# Designing an antibody Fv against a Rhodococcus DUF3263 protein

The site on this Rhodococcus DUF3263 domain-containing protein poses a mixed chemical problem. One helical stretch is rich in aromatic side chains, while another sets leucine and methionine among charged residues. A binder has to cover the greasy surfaces without stranding the charges beside them.

Target sequence: MRRPAPARRYTAYSGFAGIRLREERELVTFAARWYPFGGASAEDIMLTFGLQPSLYYTRLGHVLDHHTSNELGVSPEMHSLLRKRCRVHRCR

Starting Fv: VH: EVQLQQSGPELEKPGASVKISCKASGYSLTDYAVNWVKQSNGKSLEWIGNIIVEVDFTSYNQKFKGRATLTVDKSSSTAYMQLKSLTSEDSAVYYCARLGGSPRGKYYWGQGTTLTVSS VL: DIQMTQSPASLSASVGETVTITCRASKNINFGAAWYQQKQGKSPQLLVYNANRLAEGVPSRFSGSGSGTQFSLKINSLQPEDFGSYYCQHVDVFSWTFGGGTKLEIK

Modelled complex:
Amino acid sequence: MRRPAPARRYTAYSGFAGIRLREERELVTFAARWYPFGGASAEDIMLTFGLQPSLYYTRLGHVLDHHTSNELGVSPEMHSLLRKRCRVHRCR
Amino acid sequence: EVQLQQSGPELEKPGASVKISCKASGYSLTDYAVNWVKQSNGKSLEWIGNIIVEVDFTSYNQKFKGRATLTVDKSSSTAYMQLKSLTSEDSAVYYCARLGGSPRGKYYWGQGTTLTVSS
Amino acid sequence: DIQMTQSPASLSASVGETVTITCRASKNINFGAAWYQQKQGKSPQLLVYNANRLAEGVPSRFSGSGSGTQFSLKINSLQPEDFGSYYCQHVDVFSWTFGGGTKLEIK
């Protein structure tokens, strides 16, 4: 899966709110894709997002906390499962 | 060193219930999903369901919903699959399996438990 | 419900040949496919996960490909230990479906 260009900063004050949500959906979609297989590897996270796993799970958790499953394009069940996984991984 | 050790063969009568165990070692059972799979006639594979303790989630194949119950005993690191109202069609080999996690790309299956249902 | 239609049901091949087994999902499952090998009397062993990722310890002569509804397992340069049964699987948290299997026999 091709990642969007990383040039854009993620901020709440950006005039690119549509681009921000798109990037946030990609984070969630990636996590959902790998969830049945035990989650994404550190290598795949780095290749896809340029993030260390701890920061990846922190950002994923924030996205899930601030958006509904409908906004993110995942089932309510997957949204809940991903949130719980983020809490487990952030505590590790 | 991760191992899933299943309970031994079962012989049951129609209408009875059975509870098959799957003892995990080498990891924390609560950290990964435990899946259960039925294999009929040494060929057909069917998913029964899974239990994911870390997120308090259980899911069942519709075919087995209402008859199968998945549980985990954390203190003994053992997962259980209970199947009730047995018929001869339940005669099969049953597997528990853990998918994913560390090490990456390595999945673990129990050795299988043979269930024979006959009158 | 997702159906996984696996073909062929049986296949005869010689050591050194290259074979391909295919699986079709009844609807788009993205990369949610896996492949297993099963020897007589043994539990299934993972070969490929997420459609195209090789499982730990699996020889590089095995490869998986595809996405969406069409998936393939390719075995290059068959070895004697590769004969047995192969299964594709749709993998999701909420449902799993296996293909009907392919018995790979020595010619």

Residues are numbered sequentially along each chain, and binder residues are labelled heavy or light. The structures and binding effects described here, however plausible, are computed and have not been measured. Each candidate is built on, and compared with, the best design so far, called the incumbent.

## 1. Heavy D56Y + light Y49W

If the binder is given heavy D56Y + light Y49W, it is predicted to bind the target worse. In the incumbent, heavy Asp56 grazes target Lys84, and light Tyr49, a framework residue, rests against target Trp34 and Phe37. Both edits add bulk, but the candidate yields no reliable pose to show whether either is at fault.

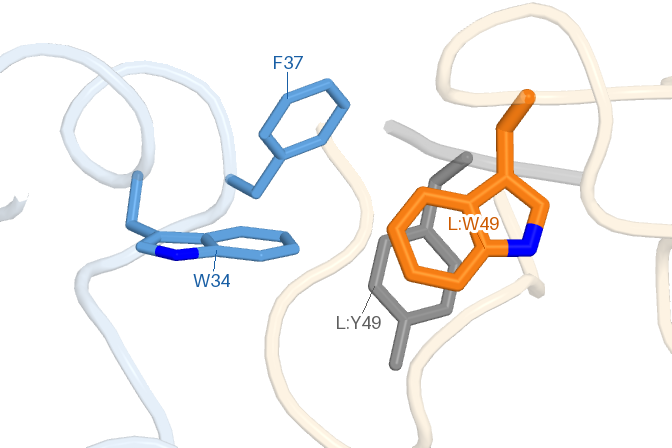
Light Y49W near target Trp34 and Phe37, with the old side chain gray, the new one orange and target residues blue. Throughout, dashed lines are the polar contacts of just the one model drawn; the text goes by what most predictions agree on, which may be fewer bonds.

## 2. Heavy S102A

Applied to the incumbent, heavy S102A is predicted to be binding-neutral. Neither serine nor alanine keeps steady contact with the target from this CDR-H3 position, so the hydroxyl appears to contribute little. Serine stays.

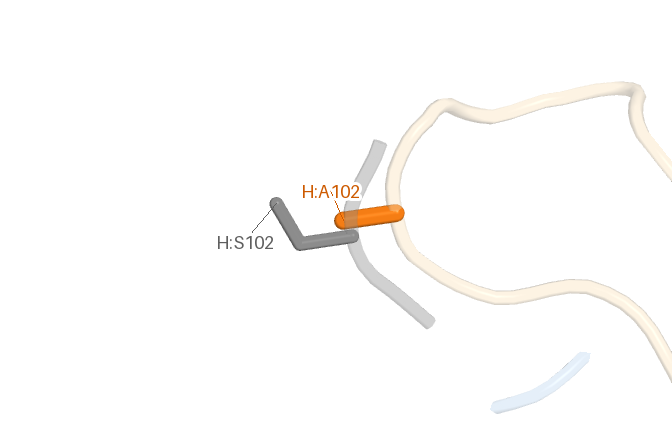
Heavy S102A, with no target residue close enough to draw.

## 3. Light G32F

Scoring light G32F suggests essentially unchanged binding in the modelled complex. Light Gly32 in CDR-L1 only brushes target Phe37, whereas phenylalanine lies against target Arg33. Heavy Gly101 gains a backbone hydrogen bond with target Phe37 and light Val93 reaches target Met78, but light Asn50 loses target Trp34. The gains and loss may cancel, and glycine stays.

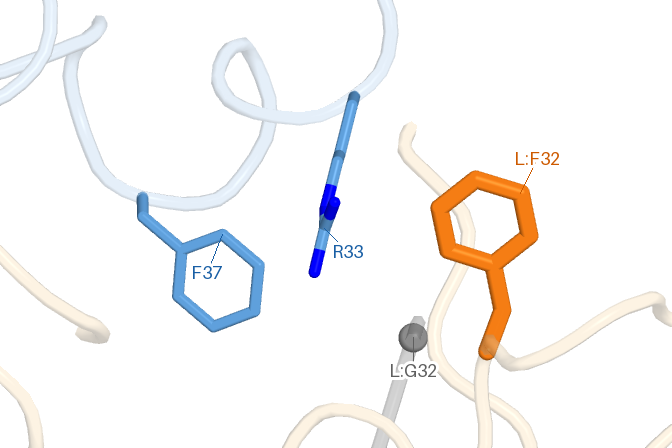
Light G32F near target Arg33 and Phe37.

## 4. Light Y49F

With light Y49F, the binder is expected to bind no differently. Phenylalanine meets target Trp34 and Phe37 just as tyrosine does, which suggests that the ring matters more than its hydroxyl. The incumbent stands.

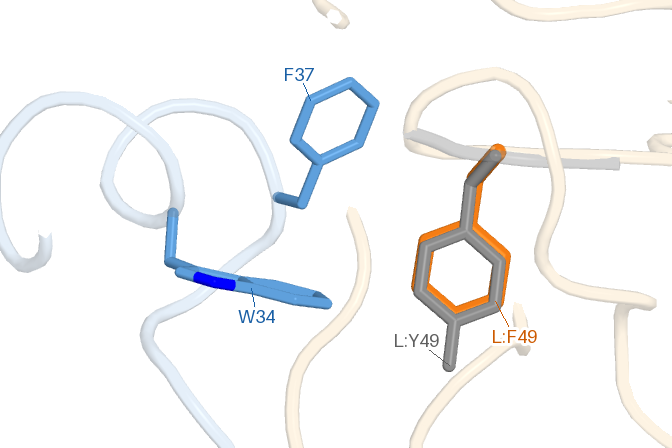
Light Y49F near target Trp34 and Phe37.

## 5. Heavy R104Y + light V91W

Applied together, heavy R104Y + light V91W are predicted to disfavor binding. Heavy Arg104 in CDR-H3 has no steady partner at this stage, while light Val91 in CDR-L3 sits against target Phe37. Tryptophan may crowd that spot, but the candidate's pose is too uncertain to tell. Both edits are dropped.

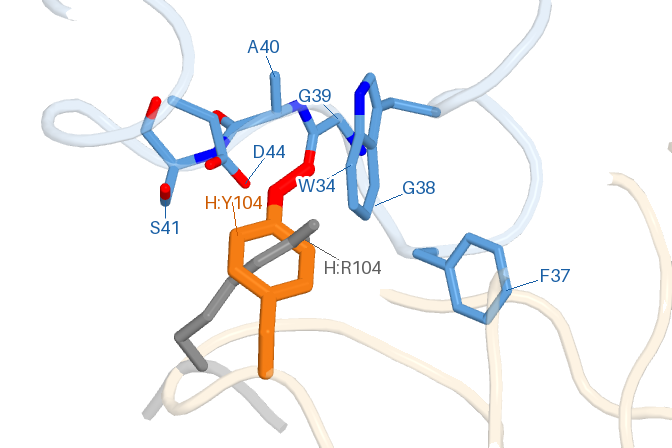
Heavy R104Y near target Trp34, Phe37, the Gly38–Ser41 loop and Asp44.

## 6. Heavy Y32Q

Scoring heavy Y32Q predicts better binding. Heavy Tyr32 in CDR-H1 makes no lasting contact, and glutamine only skims target Gly38 and Arg85. Heavy Glu54 even loses its salt bridge to target Arg85, so the contacts do not explain the gain. This candidate becomes the incumbent.

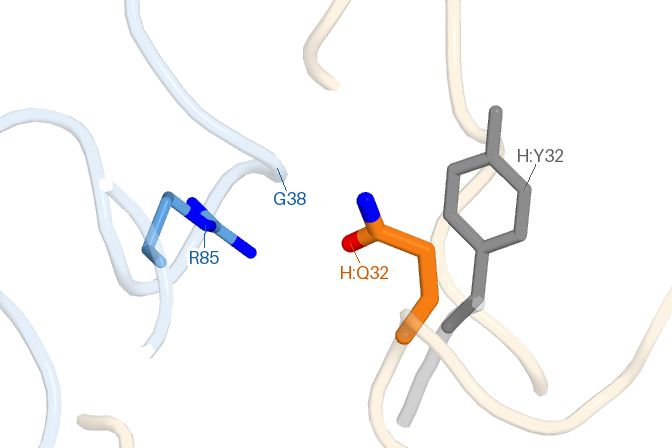
Heavy Y32Q near target Gly38 and Arg85.

## 7. Heavy V55M + light D92V

Given heavy V55M + light D92V, the binder is predicted to bind worse. At heavy 55 in CDR-H2, methionine keeps valine's packing on target Leu81 and Lys84 but loses the backbone hydrogen bond to the latter. Light 92 barely reaches target Pro36 either way.

Light Phe94 also lets go of target Glu77 and Met78, and heavy Arg104 of target Ala40. These losses may outweigh the new contacts of light Asn50 with target Arg33 and light Val93 with target Met78. Neither edit is kept.

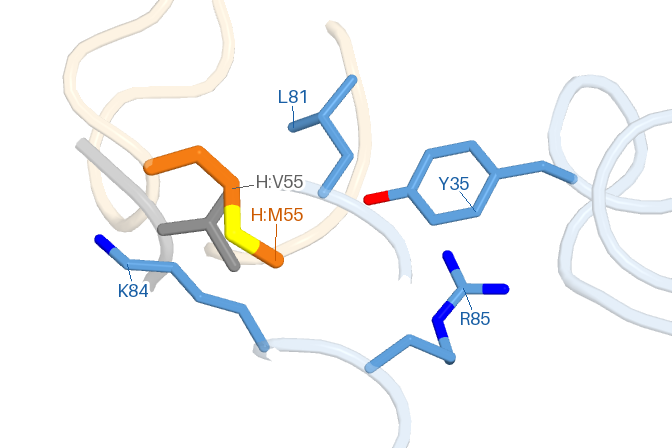
Heavy V55M near target Tyr35, Leu81, Lys84 and Arg85.

## 8. Heavy R104P

Applied to the incumbent, heavy R104P is predicted to favor binding. Heavy Arg104 now lies against target Trp34, Ala40 and Ser41, and proline keeps the same partners. It may help by stiffening CDR-H3, covering that surface without immobilizing a long, charged side chain. The edit is carried forward.

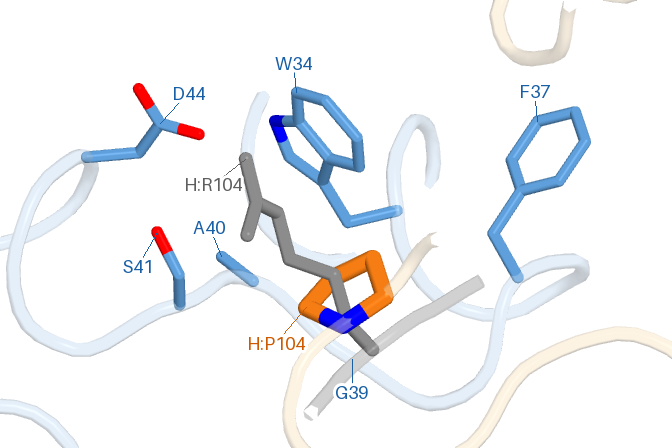
Heavy R104P near target Trp34, Phe37, Gly39, Ala40, Ser41 and Asp44.

## 9. Heavy Q32R

Scoring heavy Q32R points to poorer predicted binding. Glutamine's faint contacts with target Gly38 and Arg85 vanish, and arginine finds no steady replacement. Repulsion from target Arg85 is plausible, though it would not explain why tyrosine also trails glutamine here. Glutamine stays.

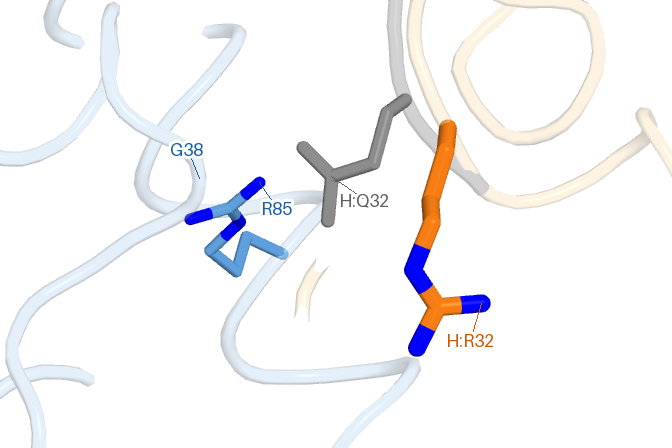
Heavy Q32R near target Gly38 and Arg85.

## 10. Heavy E54D + light V91F

If the binder is given heavy E54D + light V91F, it is expected to bind worse. Heavy Glu54 in CDR-H2 rests on target Val88, while the shorter aspartate merely grazes target Lys84. At light 91, phenylalanine keeps valine's partners, target Pro36 and Phe37. Heavy Gly105 gains a backbone hydrogen bond with target Phe37, but heavy Phe57 loses target Leu81. Reduced CDR-H2 packing could be the cost, although the edits cannot be separated. Both are dropped.

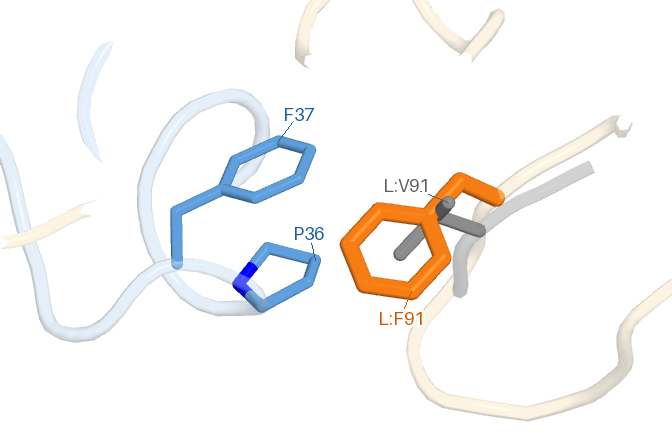
Light V91F near target Pro36 and Phe37.

## 11. Heavy E54W + heavy L99A

Applied to the incumbent, heavy E54W + heavy L99A are expected to favor binding. Where glutamate packs only on target Val88, heavy Trp54 spreads over target Leu81, Lys84, Arg85 and Val88 and makes a backbone hydrogen bond to Lys84. A broad ring suits both aliphatic residues and the hydrocarbon stems of basic ones. In CDR-H3, heavy Leu99 packs on target Phe37, whereas alanine just brushes target Pro36, Phe37 and Gly38.

Heavy Asp31 gains a salt bridge with target Arg85 and a backbone hydrogen bond to target Tyr35. Heavy Ile52 picks up target Leu81 as heavy Phe57 leaves it, and heavy Val55 gives up target Lys84. The smaller alanine may permit this reseating, but the credit belongs to the pair, and both are kept.

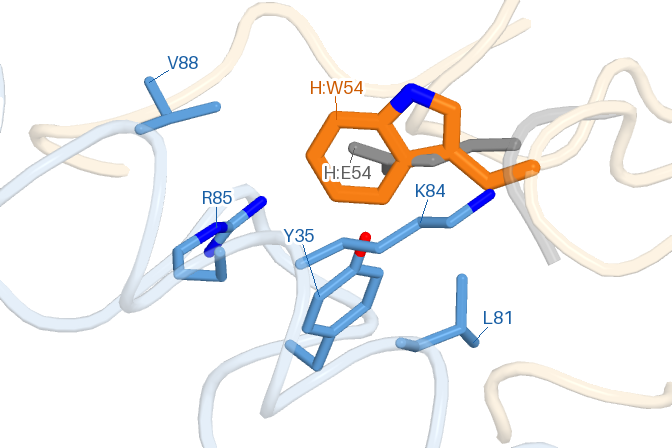
Heavy E54W near target Tyr35, Leu81, Lys84, Arg85 and Val88, with the old binder laid onto the new pose.

## 12. Heavy F57K

Scoring heavy F57K predicts poorer binding. Heavy Phe57 in CDR-H2 now leans on target Glu77, and lysine does too, without forming a salt bridge. Heavy Pro104 gains target Gly39, but heavy Trp54 loses its hydrogen bond to target Lys84 and its packing on target Arg85 and Val88. The phenyl ring may help position the loop, and it stays.

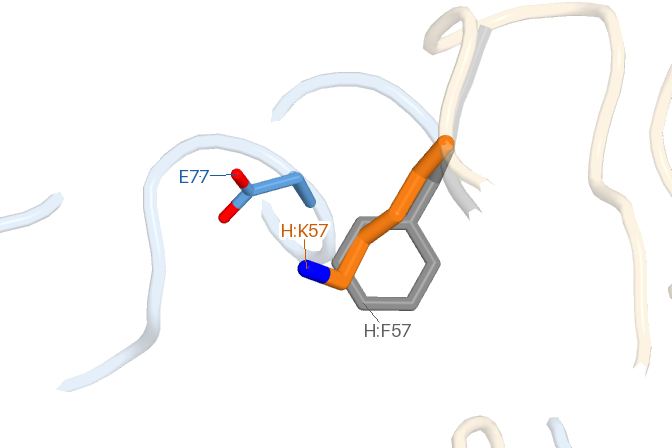
Heavy F57K near target Glu77.

## 13. Light R53Y

With light R53Y, the binder is predicted to bind about as well as before. Tyrosine preserves this CDR-L2 position's packing on target Trp34 but gives up arginine's salt bridge with target Asp44. Heavy Tyr107 also loses its hydrogen bond to the backbone of target Pro36. Either these polar contacts are worth little or the new ring compensates. Arginine stays.

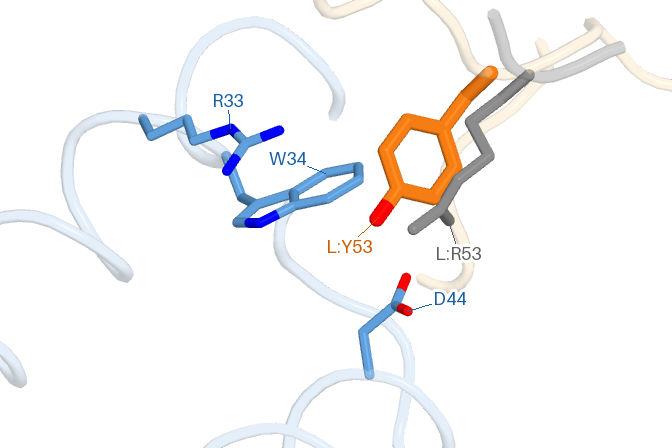
Light R53Y near target Arg33, Trp34 and Asp44.

## 14. Heavy Y107F

Applied to the incumbent, heavy Y107F is predicted to favor binding. This CDR-H3 ring still meets target Phe37, but the hydrogen bond to the target Pro36 backbone goes with the hydroxyl. That bond may not have repaid the cost of stripping water from a polar group. Phenylalanine is carried forward.

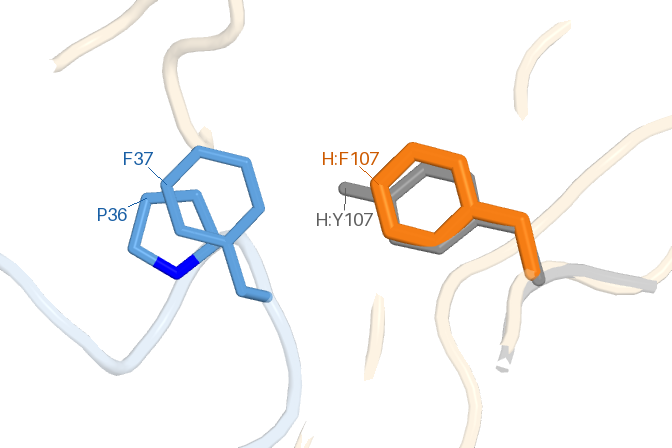
Heavy Y107F near target Pro36 and Phe37.

## 15. Heavy F57V

Scoring heavy F57V suggests poorer binding in the modelled complex. Valine scarcely reaches target Glu77, on which phenylalanine rests. Heavy Trp54 loses its hydrogen bond to target Lys84, and light Phe94 loses target Met78. As with lysine, removing the ring seems to unsettle neighboring contacts, so the incumbent stands.

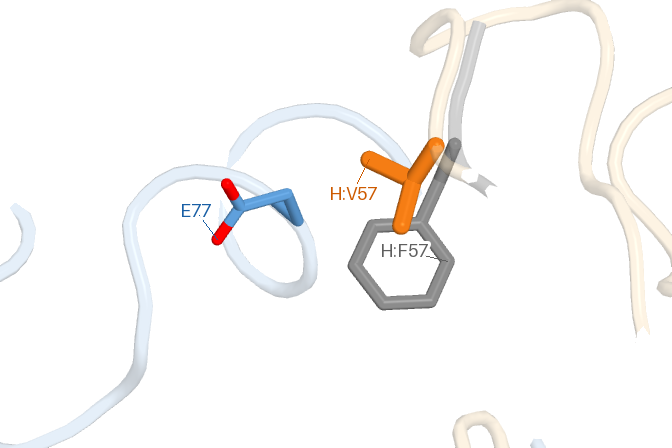
Heavy F57V near target Glu77.

## 16. Heavy V55I + light V93T

Given heavy V55I + light V93T, the binder is predicted to bind better. Isoleucine keeps heavy Val55's contacts with target Ser80 and Leu81 and extends to target Glu77. In CDR-L3, threonine retains light Val93's contacts with target Tyr35 and Met78 but not Pro36. Heavy Trp54 loses its hydrogen bond to target Lys84, so that bond appears dispensable. Wider helix coverage may explain the gain, though neither edit is tested alone. Both are kept.

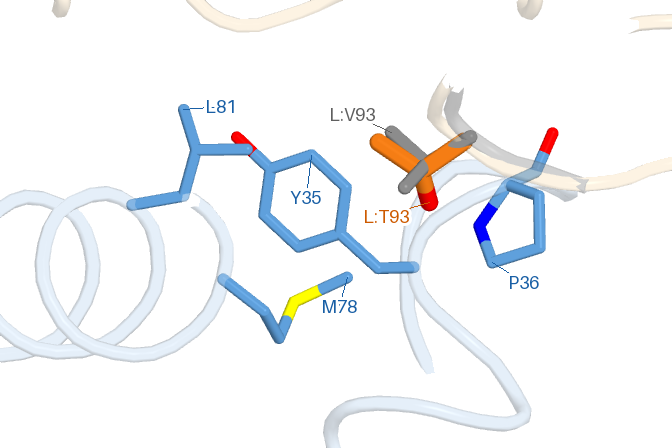
Light V93T near target Tyr35, Pro36, Met78 and Leu81.

## The resulting design

The best design carries heavy Y32Q + E54W + V55I + L99A + R104P + Y107F and light V93T. It is predicted to bind far better than the start, with a confidently modelled interface.

Final Fv: VH: EVQLQQSGPELEKPGASVKISCKASGYSLTDQAVNWVKQSNGKSLEWIGNIIVWIDFTSYNQKFKGRATLTVDKSSSTAYMQLKSLTSEDSAVYYCARAGGSPPGKFYWGQGTTLTVSS VL: DIQMTQSPASLSASVGETVTITCRASKNINFGAAWYQQKQGKSPQLLVYNANRLAEGVPSRFSGSGSGTQFSLKINSLQPEDFGSYYCQHVDTFSWTFGGGTKLEIK

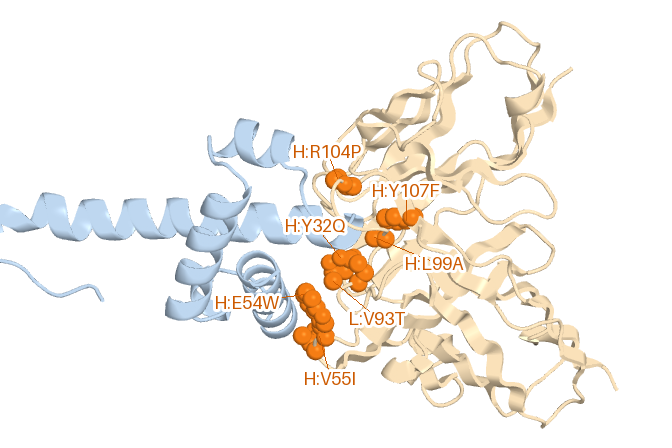
The whole final complex, with the target pale blue, the binder pale orange and side chains that differ from the start as orange spheres.

## What this target wants

Around target Trp34 and Phe37, the predictions favor close, largely nonpolar packing: phenylalanine at heavy 107, proline at heavy 104 and tyrosine or phenylalanine at light 49. Light Asn50 and the compact heavy Ala99 and light Val91 complete this patch, while heavy Ser102 and Pro103 follow the adjoining target loop.

Along the target helix from Glu77 to Val88, they favor broad hydrophobic cover from heavy Ile52, Trp54, Ile55 and Phe57 and light Phe94, although Trp54 and Ile55 are each supported only as part of a pair. Near target Arg85, heavy Asp31 supplies a salt bridge, and neutral glutamine is the preferred residue among those tried at heavy 32.

The predictions argue against arginine at heavy 32 and against lysine or valine at heavy 57. Large aromatics at light 91 and tryptophan at light 49 are suspect, though they appear only in paired edits. A hydrogen bond or salt bridge need not be preserved for its own sake, since several are lost with no net predicted penalty.